The target is a YugN-like family protein from Paenibacillaceae.

Target sequence: MIVENTGLDGLKSDLAYLDESAEKVGFIRWQWEYYRATYDYKIEFNNDDYYLRINTRAVEGKLERPDAVLAIEAVYMGRATFPHGLEYESEIPAQVIKTANSKLTELKELLEA

Starting antibody Fv: VH: QVQLQESGPGLVKPSETLSLTCTVSGFSISSYALHWVRQAPGKGLEWLGVINDKGLPAYNTPFTSRLTISVDTSKNQFSLKLSSVTAADTAVYYCARLPSEDGDHWGQGTLVTVSS VL: EIVLTQSPDFQSVTPKEKVTITCRASQSVLDYLHWYQQKPDQSPKLLIKHTSELLSGIPSRFSGSGSGTDFTLTINSLEAEDAATYYCQQSFIPPFTFGQGTKLEIK

Every structure and outcome here comes from computational prediction, and none from measurement.

Our first variant is light p.Thr51Ala, and the predicted effect is neutral. Neither side chain has steady contact with the target, and the starting design remains our baseline, the best so far. Antibody residues are marked heavy or light and numbered sequentially along each chain; unmarked residues are the target's.

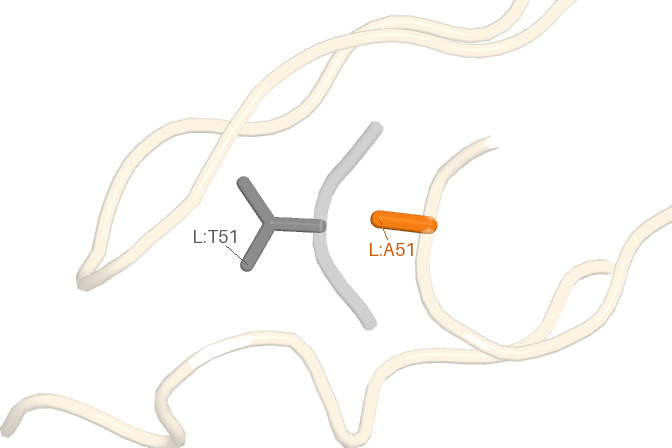
Light p.Thr51Ala, with the old side chain gray and the new orange, has no target residue (blue in close-ups) near enough to draw. Throughout, dashed lines are the polar contacts of just the one model drawn; some don't hold up in repeat predictions, and the text doesn't count them.

Next come light p.His50Gln, p.Phe92Ser and p.Ile93Val, which the calculation disfavors. In the baseline, light His50 rests against Tyr35 and Arg57, light Phe92 against Tyr76, and light Ile93 against Tyr76 and Tyr88. Smaller side chains may cover this largely aromatic surface poorly, but the variant cannot be placed reliably.

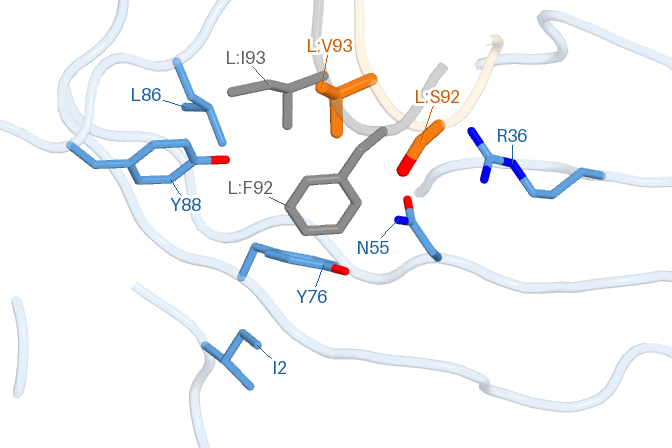
Light p.Phe92Ser and p.Ile93Val appear with target Tyr76 and Tyr88.

Light p.Tyr32Arg, alone, is far inferior by the score. The tyrosine lies against Arg36 and hydrogen-bonds to Glu73. The new arrangement is uncertain, but losing that ring and bringing positive charge near Arg36 are plausible costs.

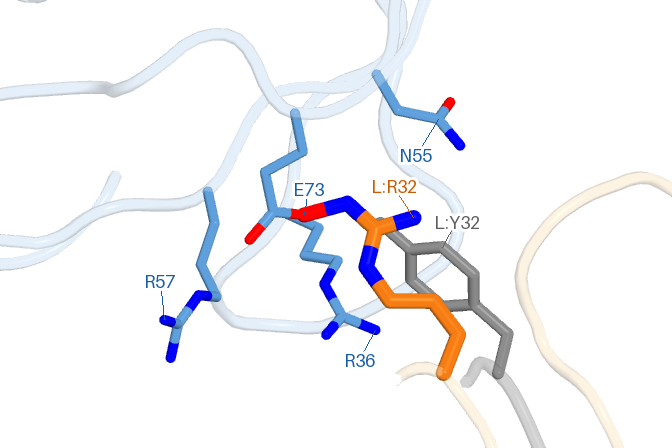
Light p.Tyr32Arg is shown with target Arg36, Arg57 and Glu73.

Combining heavy p.Ala33Lys and p.Tyr59Phe with light p.Leu30Arg has a negative predicted effect. Beforehand, heavy Ala33 sits against Trp32, heavy Tyr59 meets Pro83, and light Leu30 grazes Ala74. A long, charged lysine may fit badly beside Trp32, though without a dependable structure or separate tests we cannot assign blame.

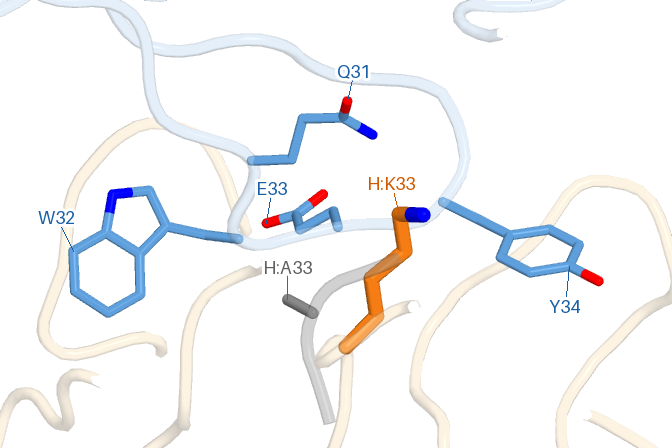
Heavy p.Ala33Lys is drawn with target Gln31 through Tyr34.

Heavy p.Ala58Tyr is disfavored by the calculation. This alanine also touches Trp32, and no clear binding geometry emerges with tyrosine, perhaps because the ring lacks room.

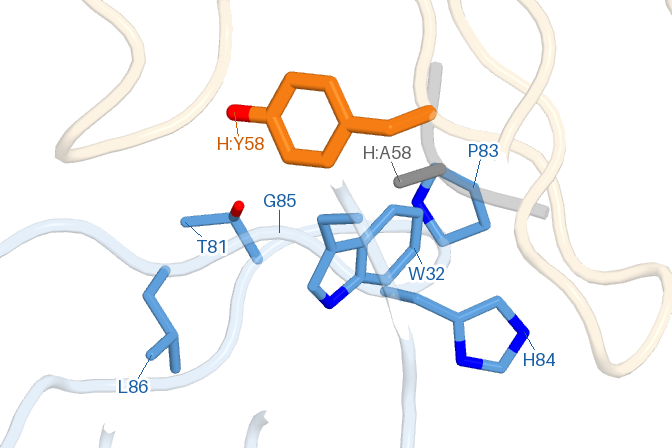
Heavy p.Ala58Tyr appears with target Trp32, Pro83 and His84.

With heavy p.Pro57Leu, p.Tyr59Phe and p.Glu101Arg, the score is essentially unchanged. The antibody shifts: heavy Leu57 settles against His84, heavy position 59 leaves Pro83, and heavy Arg101 trades Tyr34 packing for a hydrogen bond to the Gly61 backbone. Heavy Asn52 loses Trp32 and light Glu53 loses its salt bridge to Arg57, so gains and losses may cancel. We keep the starting design.

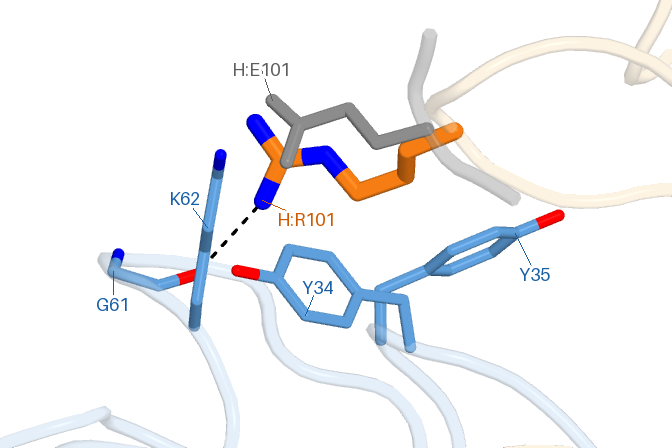
Heavy p.Glu101Arg is shown with target Tyr34, Tyr35 and Gly61.

Now take heavy p.Tyr32Met and p.Lys54Val with light p.Tyr32Gln: the predicted effect is strongly negative. Removing heavy Lys54 should ease repulsion from Arg29, but we also remove heavy Tyr32, which contacts Tyr34 and Glu64, and light Tyr32. The new contacts are uncertain. Both variants replacing light Tyr32 fare very poorly, suggesting that its ring and hydroxyl matter.

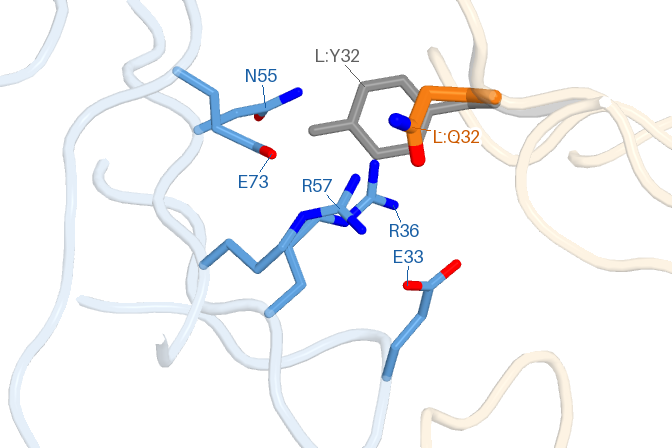
Light p.Tyr32Gln is overlaid on the earlier design's pose, with target Arg36 and Glu73.

Light p.Ser91Asn is favored by the calculation and becomes the baseline. Both residues hydrogen-bond to Glu33 and, through their backbone, to Arg36, while the salt bridge from light Glu53 to Arg57 disappears. These contacts do not explain the gain.

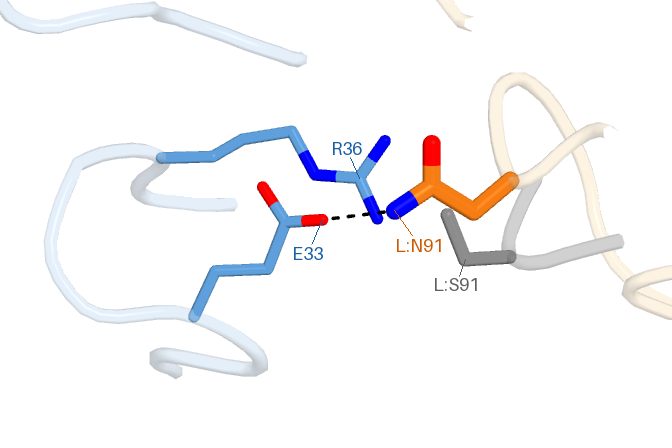
Light p.Ser91Asn appears with target Glu33 and Arg36.

Adding heavy p.Ser31Val, p.Pro99Met and p.Ser100Gly has a positive predicted effect, and all three carry forward. Where heavy Pro99 only brushes Glu33 and Tyr35, methionine packs against Glu33 and makes a backbone-to-backbone hydrogen bond with Tyr34. That may anchor CDR-H3 to this target loop. Heavy Val31 and Gly100 make only glancing contact, but this variant cannot separate the contributions.

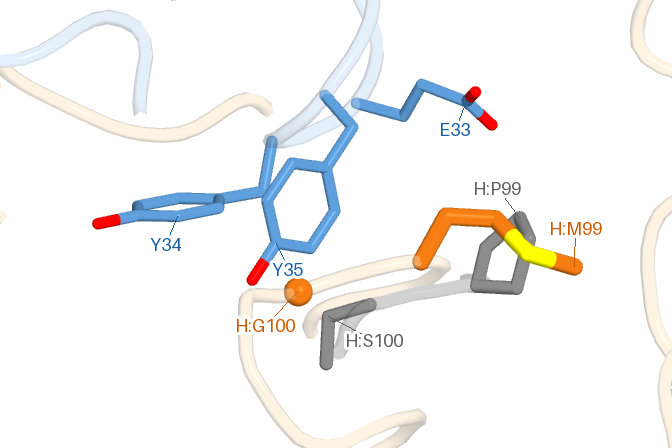
Heavy p.Pro99Met and p.Ser100Gly are drawn with target Glu33, Tyr34 and Tyr35.

Heavy p.Gly100Ala with light p.Asp31Glu and p.Phe92Val is strongly disfavored. Light Glu31 preserves the salt bridge to Arg57, and heavy Ala100 stays marginal. Light Val92 gains backbone hydrogen bonds to Arg36 and Asn55 but gives up the ring's packing against Ile2 and Tyr76. That loss may be the cost, although heavy Asp53 also loses packing against Trp30 and Gln31.

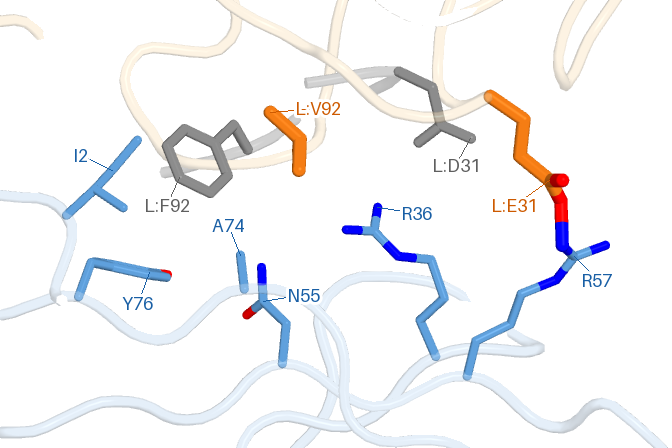
Light p.Phe92Val and p.Asp31Glu appear with target Ile2, Arg57 and Tyr76.

The single swap heavy p.Met99Pro is inferior by the score. Proline still meets Glu33, but the backbone bond to Tyr34 is gone, as are hydrogen bonds from light His50 to Glu33 and Arg57. This reversal isolates a benefit of methionine, probably involving a backbone interaction that rigid proline, lacking an amide hydrogen, does not support.

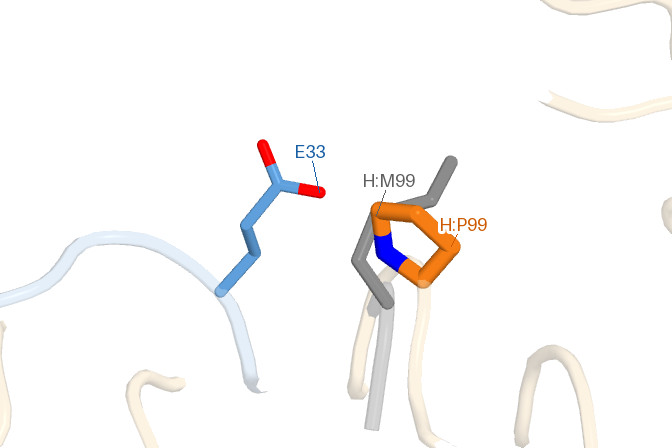
Heavy p.Met99Pro is shown with target Glu33.

For heavy p.Ala33Lys and p.Pro57Gly with light p.Phe92Arg, the predicted effect is sharply negative. In the baseline, heavy Ala33 contacts Trp32, heavy Pro57 contacts Pro83, and light Phe92 covers Ile2 and Tyr76. No trustworthy placement emerges, but charged side chains plausibly suit these hydrophobic contacts poorly.

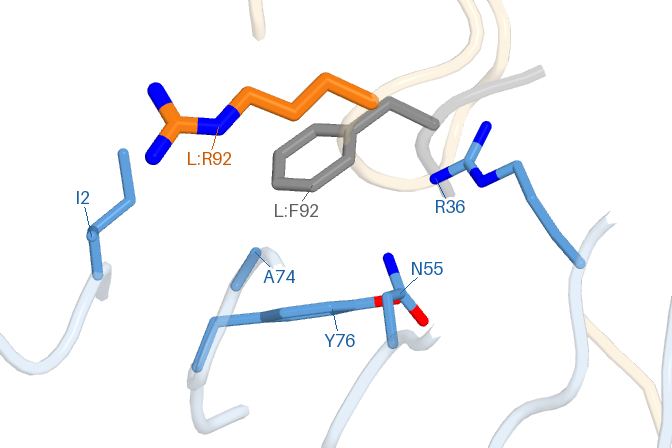
Light p.Phe92Arg appears with target Ile2, Arg36 and Tyr76.

Together, heavy p.Tyr32Asp, p.Ala33Ser and p.Leu56Gln are far superior by the score and join the baseline. Heavy Ser33 keeps alanine's packing against Trp32 and adds a hydrogen bond to its backbone. Heavy Asp32 still meets Tyr34, while heavy Gln56 only skims His84, where leucine packed. Elsewhere, light Leu30 gains Ile2, light Ile93 gains Leu86, and light Asp31 loses its Arg57 salt bridge. Serine's compact hydroxyl is an attractive explanation, but no swap is isolated.

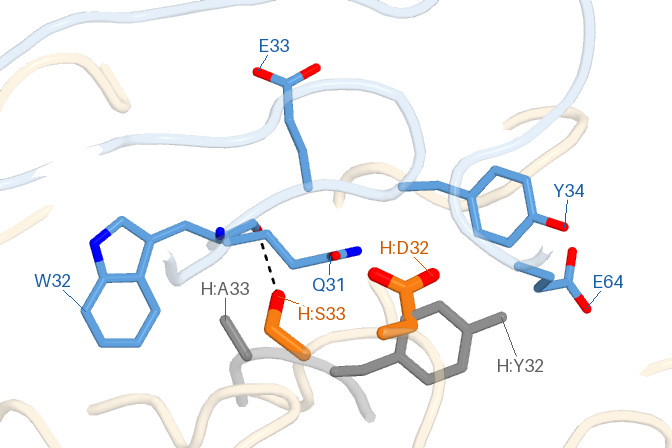
Heavy p.Ala33Ser and p.Tyr32Asp are drawn with target Trp32, Tyr34 and Glu64.

Heavy p.Val31Ser, p.Met99Leu and p.Gly100Ser are strongly disfavored by the calculation. Heavy Ser31 loses valine's contacts with Gln31 and Glu64. Heavy Leu99 reaches Glu33 but lacks the Tyr34 backbone bond, so simply avoiding proline seems insufficient. The hydrogen bond from heavy Ser33 also moves from Trp32 to Gln31, suggesting a wider rearrangement.

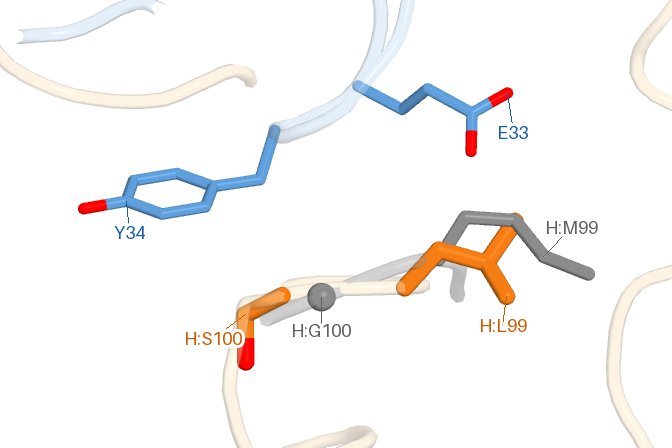
Heavy p.Met99Leu and p.Gly100Ser appear with target Glu33 and Tyr34.

Heavy p.Asp53Met and p.Pro57Ala with light p.Leu30Trp give a large negative predicted effect. Light Trp30 retains Ile2 and adds Ala74, while heavy position 57 stays peripheral. Heavy Met53, however, loses aspartate's packing and hydrogen bond with Gln31, and heavy Asn52 and Ala58 come away from Trp32. Loosening this loop probably outweighs the added packing.

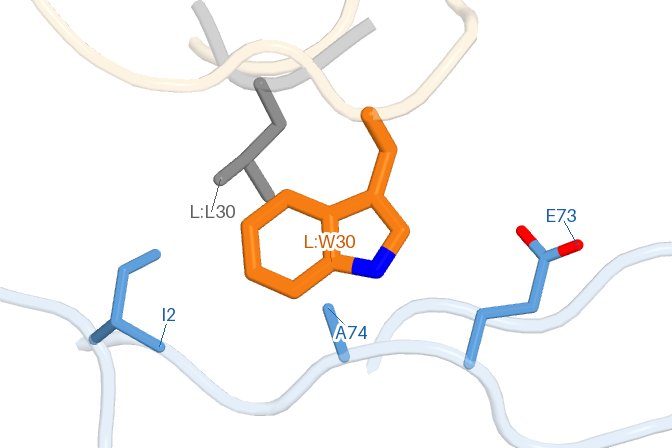
Light p.Leu30Trp is shown with target Ile2, Glu73 and Ala74.

The best design overall therefore carries light p.Ser91Asn and heavy p.Ser31Val, p.Tyr32Asp, p.Ala33Ser, p.Leu56Gln, p.Pro99Met and p.Ser100Gly. It is far superior to the start by the score, with a confidently predicted interface.

Final sequence: VH: QVQLQESGPGLVKPSETLSLTCTVSGFSISVDSLHWVRQAPGKGLEWLGVINDKGQPAYNTPFTSRLTISVDTSKNQFSLKLSSVTAADTAVYYCARLMGEDGDHWGQGTLVTVSS VL: EIVLTQSPDFQSVTPKEKVTITCRASQSVLDYLHWYQQKPDQSPKLLIKHTSELLSGIPSRFSGSGSGTDFTLTINSLEAEDAATYYCQQNFIPPFTFGQGTKLEIK

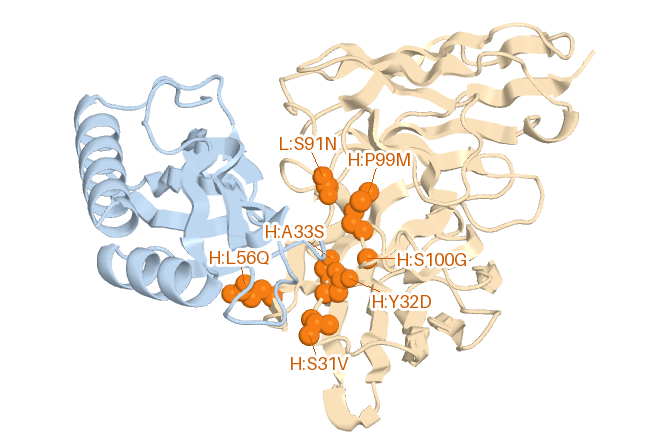
The final complex shows the target in pale blue, the binder in pale orange, and side chains changed from the start as orange spheres.

So what does this target want? The predictions favor a heavy chain that holds the Gln31 to Tyr34 loop through close packing and hydrogen bonds to its backbone. That means methionine at heavy 99, a small residue at heavy 58 and, judging from combined swaps, serine at heavy 33 and aspartate at heavy 53.

On the light chain, they favor tyrosine at 32 against target Arg36 and Glu73, asparagine at 91 beside target Glu33 and, less certainly, bulky hydrophobic residues at 92 and 93 over target Ile2, Tyr76, Leu86 and Tyr88. They argue against crowding target Trp32, shrinking or charging the light chain's aromatic contacts, and giving up hydrogen bonds to the target loop's backbone.